# Editing a Nanobody Against Coenzyme PQQ Synthesis Protein D

The target was coenzyme PQQ synthesis protein D from Streptomyces.

Target sequence: MKLRNRKHLVVTDTDYGAVLLDTKSGQYWQLNPPGAVIVRTLLDGEGPDEAIRRVTDRFDVETERATTDVHALIEAMRSAGVVEK

Starting nanobody, numbered sequentially rather than by an antibody scheme: DVQLVESGGGLVQPGGSLRLSCAASGFTISGYIMSWFRQAPGKEREFIGAIDWNGRFTWYADSEKGRFTISRDNSKNTLYLQMNSLRPEDTAVYYCAALRRRNDNREVKPDYWGQGTLVTVSS

Predicted starting complex, target first:
Amino acid sequence: MKLRNRKHLVVTDTDYGAVLLDTKSGQYWQLNPPGAVIVRTLLDGEGPDEAIRRVTDRFDVETERATTDVHALIEAMRSAGVVEK
Amino acid sequence: DVQLVESGGGLVQPGGSLRLSCAASGFTISGYIMSWFRQAPGKEREFIGAIDWNGRFTWYADSEKGRFTISRDNSKNTLYLQMNSLRPEDTAVYYCAALRRRNDNREVKPDYWGQGTLVTVSS
Repeated sequence: MKLRNRKHLVVTDTDYGAVLLDTKSGQYWQLNPPGAVIVRTLLDGEGPDEAIRRVTDRFDVETERATTDVHALIEAMRSAGVVEK
Repeated sequence: DVQLVESGGGLVQPGGSLRLSCAASGFTISGYIMSWFRQAPGKEREFIGAIDWNGRFTWYADSEKGRFTISRDNSKNTLYLQMNSLRPEDTAVYYCAALRRRNDNREVKPDYWGQGTLVTVSS
């Protein structure tokens, strides 16, 4: 699974989480700390299973909840045209 | 009432510099990501850049290519845009915008917009 138009996408840390910016369209996403982990995992070229693992490793969250959150974010990003497929 | 008012626009020669201000009233900008947009006649509004609530992080659209600098002064409740090496294609109405910080993951659009200030780059 890959982020669409990666050459235009920038992830920038903030005091809380991160911002994902599409530098071509000017649209941006506010990401909380787990959201930042998910997005950076996808930028590394990994898939949802690896994102779930990294979230559960870094945060006190059950695998079921992390699975739901990872897929929800990916689906929202797909609907906005940021994620391929 | 919430209001964002841009100022500092005007006529400038190519290669010149201009500093825009955006004064907020009715709210404090310290809880907001602040951003600049512009719209040339007959074109869609385009993003220039943004700055987080404490000024620690800034991010910019590729189109400005390092000529523009965003800053903020929360104690004066004011956002700034320093524009250098201006070109005729920078001619546009410039808008500031405010976006409240959120704790969830979402695509976001500004909550408040200013009225705009005209910048004309012409010999």

All structures and outcomes described here came from prediction, and none from measurement.

## The CDR2 and CDR3 loops

With R56Q and F57Y in CDR2, the binder was predicted to form its complex less readily than the starting design, which remained the parent, the best design so far. The edits removed a positive charge and added a ring hydroxyl, but neither design could be placed reliably on the target, so contacts offered no explanation.

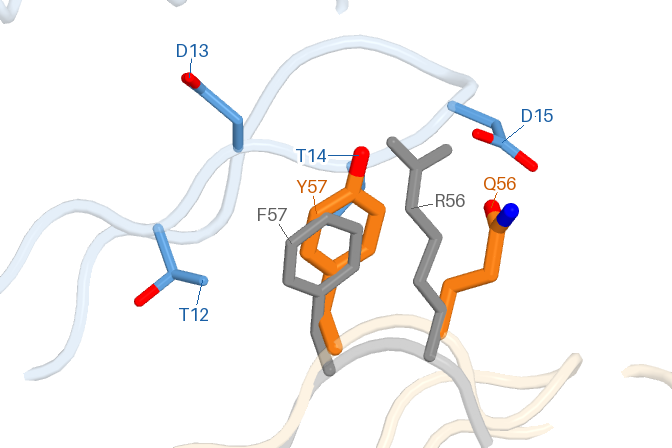
Edits R56Q and F57Y near target Thr12 to Asp15, with old side chains gray, new ones orange and target residues blue. Dashes in these pictures mark polar contacts in a single prediction; the text counts only contacts that most of the models share.

In the CDR3 mutant D104Q, predicted binding was roughly preserved. Exchanging an acid for a longer, neutral amide left the binding position unresolved, and the edit was not kept.

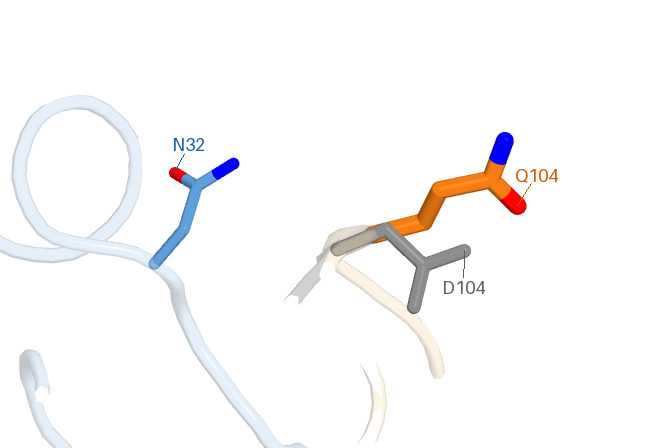
Edit D104Q beside target Asn32.

Of the parent and the mutant carrying D104T and V108L, neither was the better predicted binder. A small polar residue at 104 and a larger hydrophobic one at 108 still gave no dependable complex to interpret. The parent stayed.

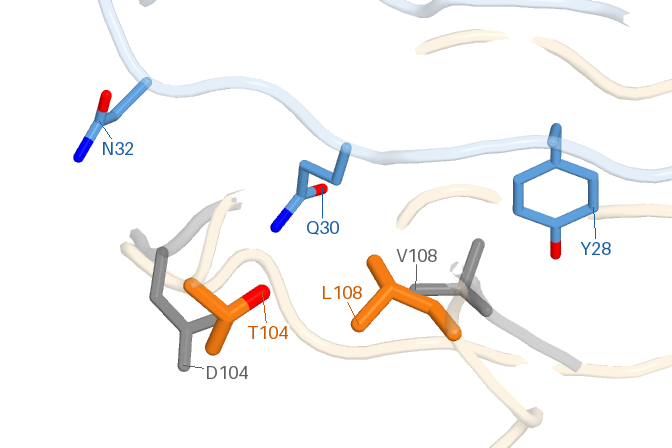
Edits D104T and V108L with target Tyr28, Gln30 and Asn32.

With R101Q and R102K, binding was expected to be better, and this mutant became the parent. The binder now took up a defined position. Its Gln101 lay against target Thr14 and Tyr16, hydrogen bonding to Thr14 and the Ala18 backbone, while the backbone of binder Lys102 bonded to target Gln30. A shorter, uncharged residue may have suited position 101 better than arginine, although the edits were not tested separately.

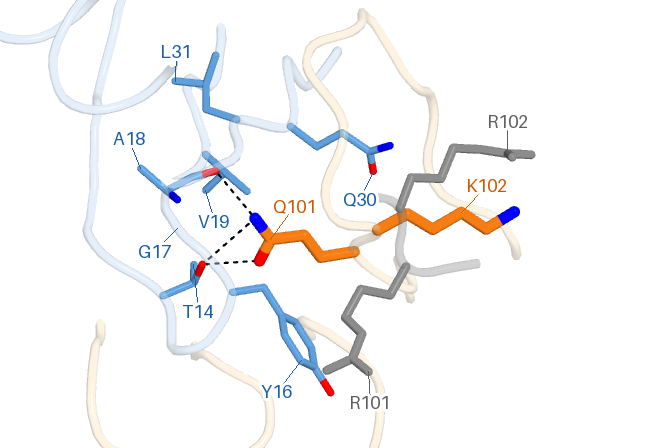
Edits R101Q and R102K with target Thr14, Tyr16, Ala18 and Gln30.

When N105Y and V108G were introduced, predicted binding declined sharply. In the parent, Asn105 touched target Leu31 and hydrogen bonded to the side chain and backbone of Asn32. Binder Val108 paired its backbone with target Tyr28 and rested against Tyr28 and Gln30. The mutant had no reliable placement. Tyrosine may not reproduce asparagine's compact bonding, and glycine favors a strand less than valine does, so either edit could have been responsible.

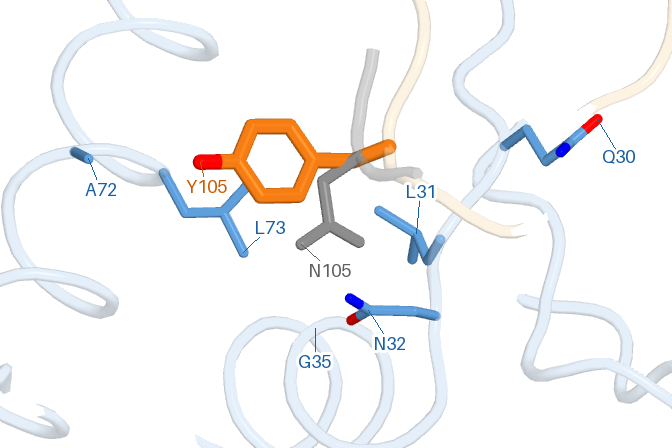
Edit N105Y among target Gln30, Leu31, Asn32 and Leu73.

The edits R106G and E107V worsened the computed affinity. The parent's Arg106 paired its backbone with target Gln30, and its Glu107 lay across target Gln27 and Trp29. The mutant's position was uncertain. Added flexibility at 106, or the loss of glutamate's reach at 107, may have loosened this stretch of CDR3 from the target strand.

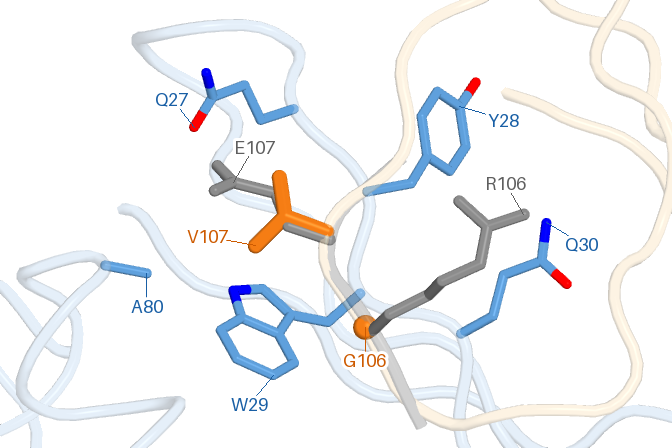
Edits R106G and E107V along target Gln27 to Gln30.

## Around target Tyr28

A binder carrying S35L and R106M was predicted to form its complex far less readily. In the parent, Ser35 of CDR1 hydrogen bonded to target Tyr28, and Arg106 held target Gln30 through the backbone. Methionine could in principle make the same backbone bond, but no trustworthy complex emerged, so the cause remained unclear.

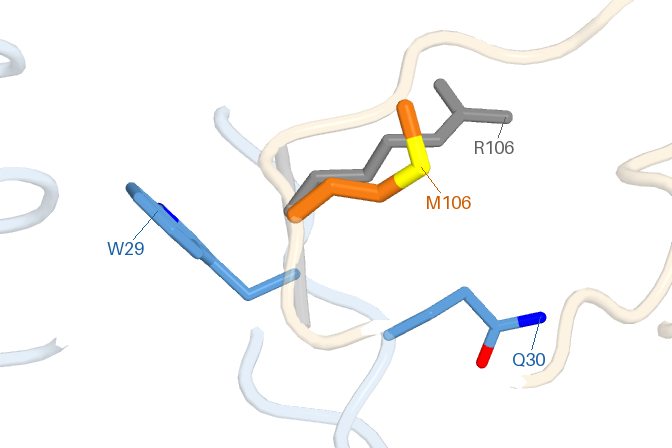
Edit R106M beside target Trp29 and Gln30.

In the mutant with S35F and N54V, modelled binding was about the same. Binder Phe35 replaced the hydrogen bond to target Tyr28 with packing, while Val54 gave up asparagine's bond to target Asp15. Elsewhere, binder Ile33 gained contact with target Tyr28 and binder Trp59 bonded to target Thr12, but binder Gln101 lost its bond to target Thr14. Gains and losses apparently balanced, and the parent was retained.

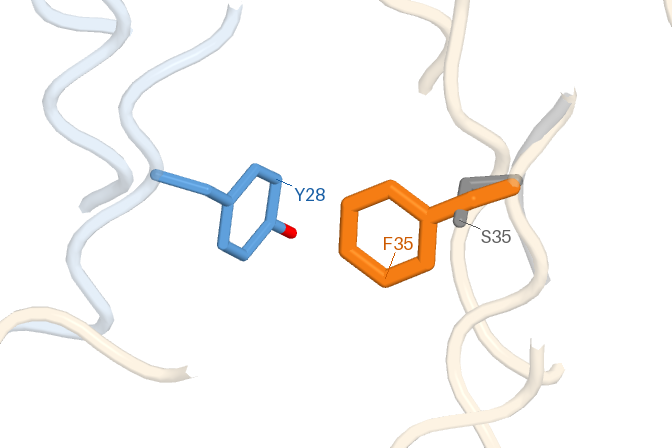
Edit S35F at target Tyr28, with the parent superimposed on the mutant's pose.

Between the parent and the mutant with L99R and Q101I, the mutant was by far the better predicted binder, and both edits were carried forward. Binder Leu99 had rested against target Tyr28. Arg99 kept that contact and added a hydrogen bond to the backbone of target Gly26, as a long aliphatic stem with a polar tip can.

Binder Ile101 gave up glutamine's contacts with target Thr14, Tyr16 and Ala18 and only grazed Gln30. Meanwhile, binder Ile33 met target Tyr28, and framework Phe47 met target Ser25 and Gly26. The gain may have come from closer seating around this target turn, though neither edit could be credited alone.

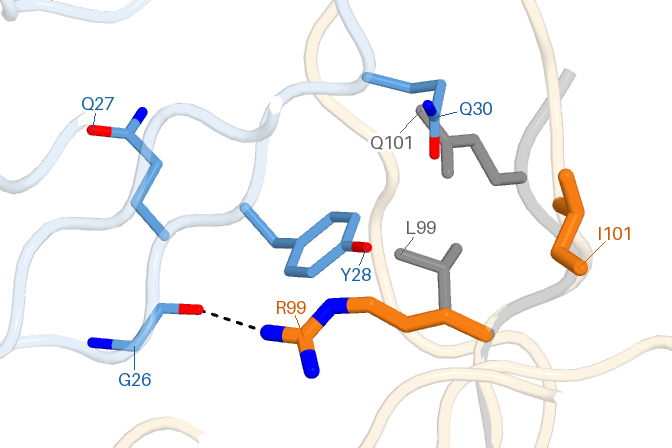
Edits L99R and Q101I with target Gly26, Tyr28 and Gln30, the parent superimposed on the mutant's pose.

## The target strand from Gly26 to Leu31

With N105Y and E107A, binding was expected to be much poorer. The parent's Asn105 hydrogen bonded to target Gln30 and Asn32, while its Glu107 bonded to target Gln27 and lay against Trp29. The mutant could not be positioned with confidence, plausibly because polar anchors toward both ends of the strand were removed together.

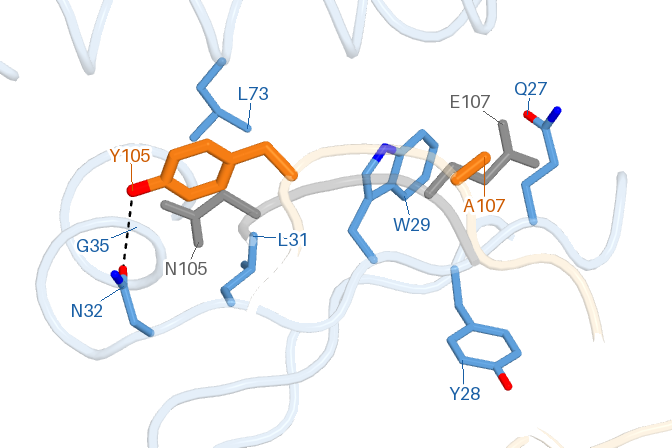
Edits N105Y and E107A with target Gln27, Trp29, Leu31 and Asn32.

When R106S was introduced alone, predicted binding improved, making this mutant the parent. Ser106 kept the backbone pairing with target Gln30 and shed arginine's contact with Ala76 in a target helix. Binder Ile101 settled against target Gln30, and binder Asp104 against target Asn32. Since the pairing needed no long side chain, serine may have let the loop sit more comfortably beside the helix.

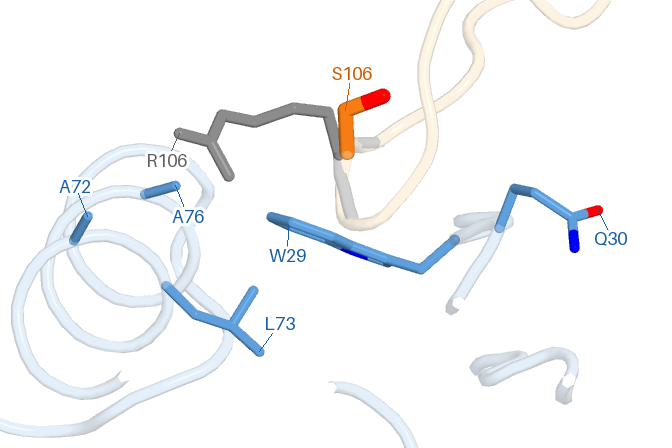
Edit R106S with target Trp29, Gln30, Leu73 and Ala76.

The CDR1 edit I33P greatly worsened the computed affinity. Ile33 had leaned on target Tyr28, whereas Pro33 made no lasting contact, and binder Trp59 lost both its bond and its packing with target Thr12. Proline lacks a backbone amide hydrogen and restricts the chain, so it may have disturbed the neighboring surface as well as removing a hydrophobic contact.

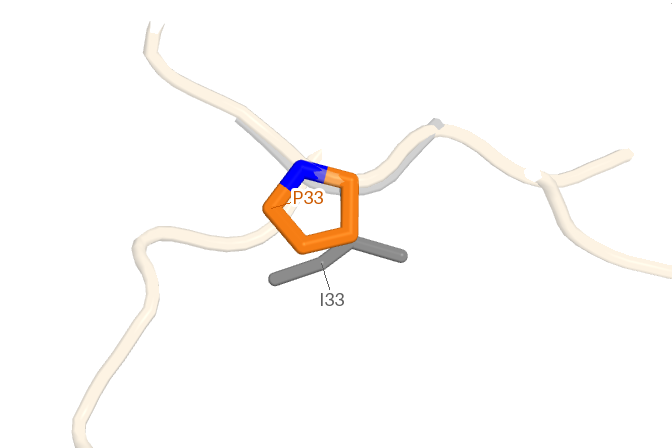
Edit I33P, with the parent superimposed on the mutant's pose and no target residue near enough to draw.

After S106A and E107A, the complex was predicted to form less readily. Ala106 retained the backbone bond to target Gln30, and Ala107 still touched target Trp29, but the contacts with target Gln27 disappeared. Binder Arg99 also lost its bond to target Gly26. This suggested a role for glutamate's length and polar tip, although the missing serine hydroxyl could also have mattered.

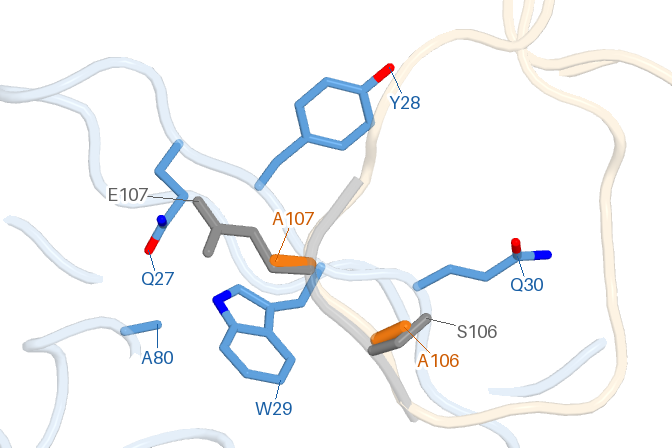
Edits S106A and E107A along target Gln27 to Gln30.

In the mutant with I33V and I101M, modelled binding was greatly diminished. The shorter Val33 scarcely reached target Tyr28, and Met101 lay against target Tyr16 instead of Gln30. Binder Trp59 lost hold of target Thr12, while binder Asp52 came close to the like charge of target Asp15. Together, these seemingly conservative edits appeared to shift how the binder sat.

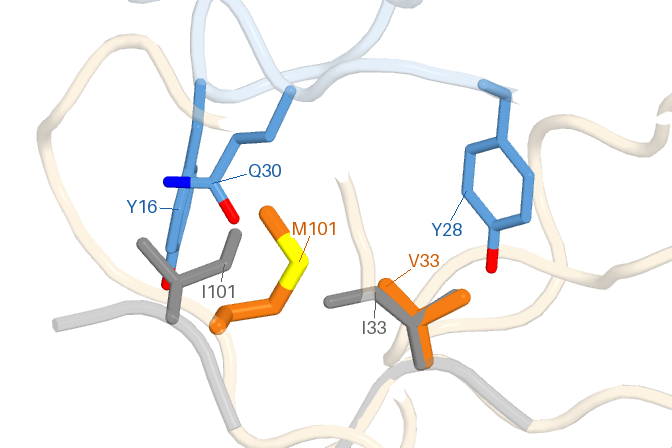
Edits I33V and I101M with target Tyr16, Tyr28 and Gln30, the parent superimposed on the mutant's pose.

Of the parent and the mutant with R99Y and I101W, the parent was much the better predicted binder. Tyr99 bonded to target Gln30 in place of arginine's contacts with Gly26 and Tyr28, and Trp101 spread from target Gln30 onto Tyr16 and Val19. Binder Asn105, however, lost its backbone pairing with Gln30. The large rings may have made their new contacts at the expense of the loop's alignment on the strand.

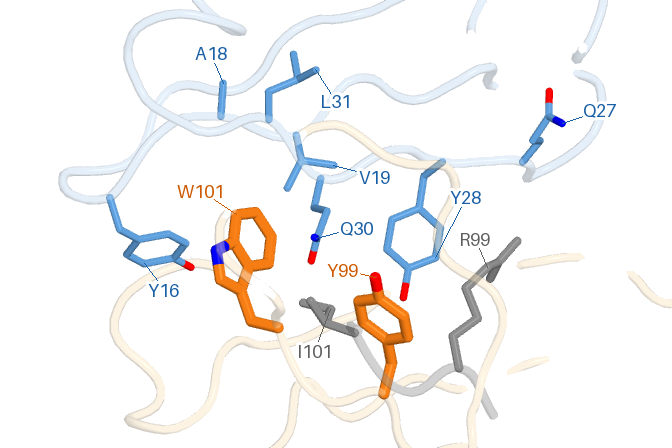
Edits R99Y and I101W with target Tyr16, Val19, Tyr28 and Gln30.

## The CDR2 aromatics and the paired strand

With F57M, binding was expected to be poorer. Phe57 had covered target Thr14, whereas Met57 lay against Thr12. Binder Trp53 lost contact with target Tyr16, and binder Trp59 with target Tyr28. A rigid ring may have supported these neighboring aromatics better than a flexible chain could.

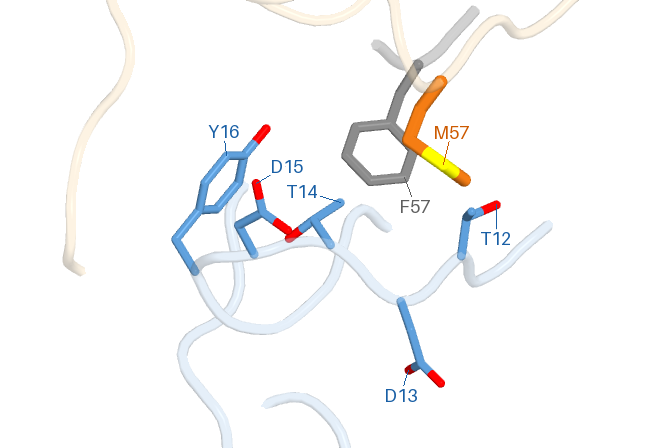
Edit F57M beside target Thr12 to Tyr16.

When S106F and E107F were introduced, predicted binding declined steeply. The parent's Ser106 paired with target Gln30 and its Glu107 bonded to target Gln27, but the mutant found no well-defined position. Phenylalanine cannot make the side-chain bond to Gln27, and adjacent rings may also have crowded the paired strands.

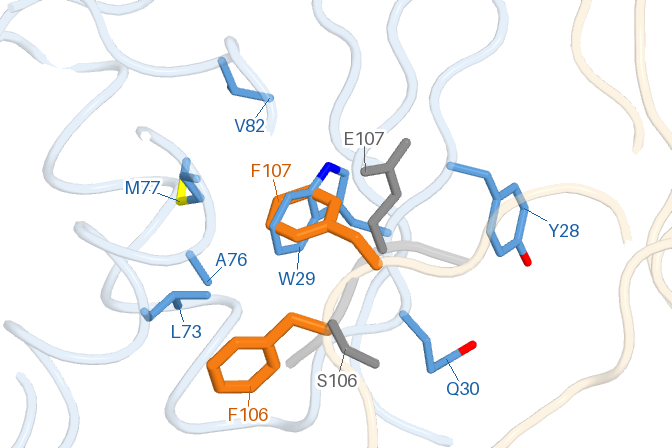
Edits S106F and E107F near target Trp29, Gln30 and Ala76, the mutant superimposed on the parent's pose.

The edits W59Y and E107F severely worsened the computed affinity. The parent's Trp59 hydrogen bonded to target Thr12 and spanned Thr12, Val19, Leu21 and Tyr28, a patch that tyrosine's smaller ring might cover less fully. Glutamate's capacity to bond with target Gln27 was removed as well. Without a reliable model of the mutant complex, the effects could not be separated.

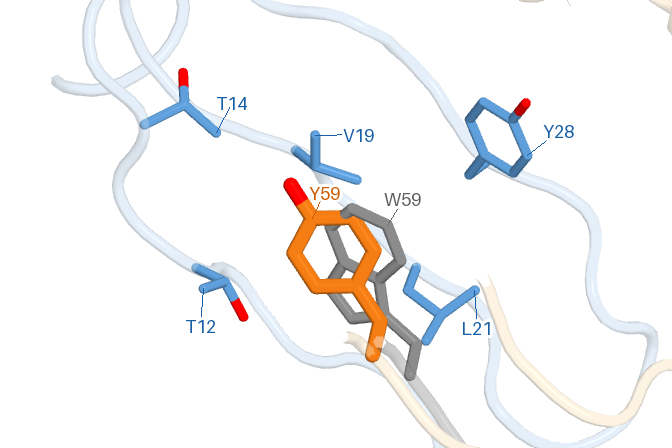
Edit W59Y with target Thr12, Val19, Leu21 and Tyr28.

A binder carrying I33F and S106R was predicted to form its complex far less readily. Phe33 still met target Tyr28, but binder Trp59 no longer did. Arg106 only brushed target Tyr28, Trp29 and Gln30, without serine's backbone bond. Arginine had already ranked below serine here, yet had kept that bond alongside Ile33, so the bulkier Phe33 may have added to the loss.

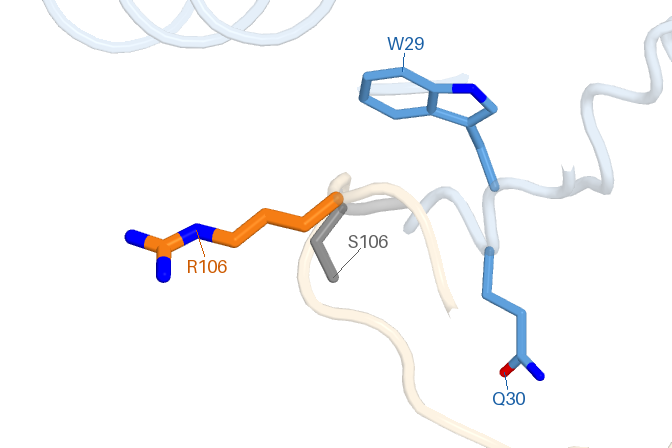
Edit S106R beside target Trp29 and Gln30.

## The whole interface

The best design overall was the R106S mutant, which differed from the start by L99R, R101I, R102K and R106S. Its predicted binding was far better than that of the start, and its interface was modelled with confidence.

Final sequence: DVQLVESGGGLVQPGGSLRLSCAASGFTISGYIMSWFRQAPGKEREFIGAIDWNGRFTWYADSEKGRFTISRDNSKNTLYLQMNSLRPEDTAVYYCAARRIKNDNSEVKPDYWGQGTLVTVSS

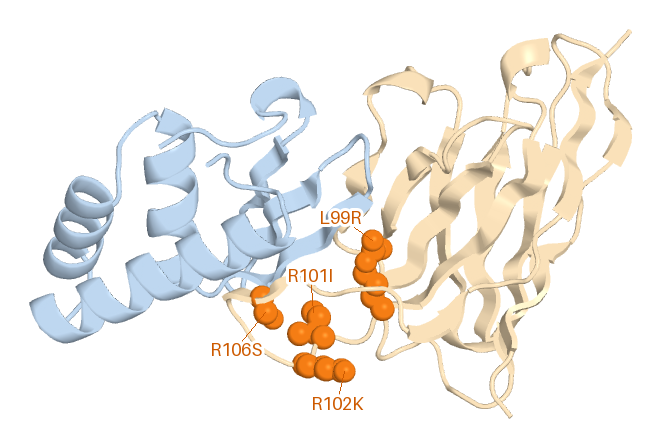
The final complex, with the target pale blue, the binder pale orange and side chains that differ from the start as orange spheres.

The predictions favored a CDR3 running alongside the target strand, with the backbones of binder Asn105 and Ser106 paired to target Gln30, and that of binder Val108 to target Tyr28. The preferred side chains were a compact amide at 105 for target Asn32, a small serine at 106, and glutamate at 107 for target Gln27 and Trp29. Arginine at 99, reaching the target Gly26 backbone, was favored together with isoleucine at 101.

Target Tyr28 was the center of the packing, surrounded by binder Ile33, Trp59, Arg99 and Val108. Binder aromatics covered its flanks: framework Phe37 and Phe47 met the target turn around Gly26, while Trp53, Phe57 and Trp59 met target Tyr16, Thr14 and Thr12, respectively. Binder Arg56 added a salt bridge to target Asp15.

Single edits argued against proline at binder position 33, methionine at 57 and arginine at 106. Paired edits argued, less decisively, against resizing Ile33, shrinking Trp59, replacing Glu107, putting glycine at 106 or 108, and placing large rings at 99, 101, 105 or 106. Overall, the predictions favored side chains that preserved the backbone pairing and the fit around target Tyr28.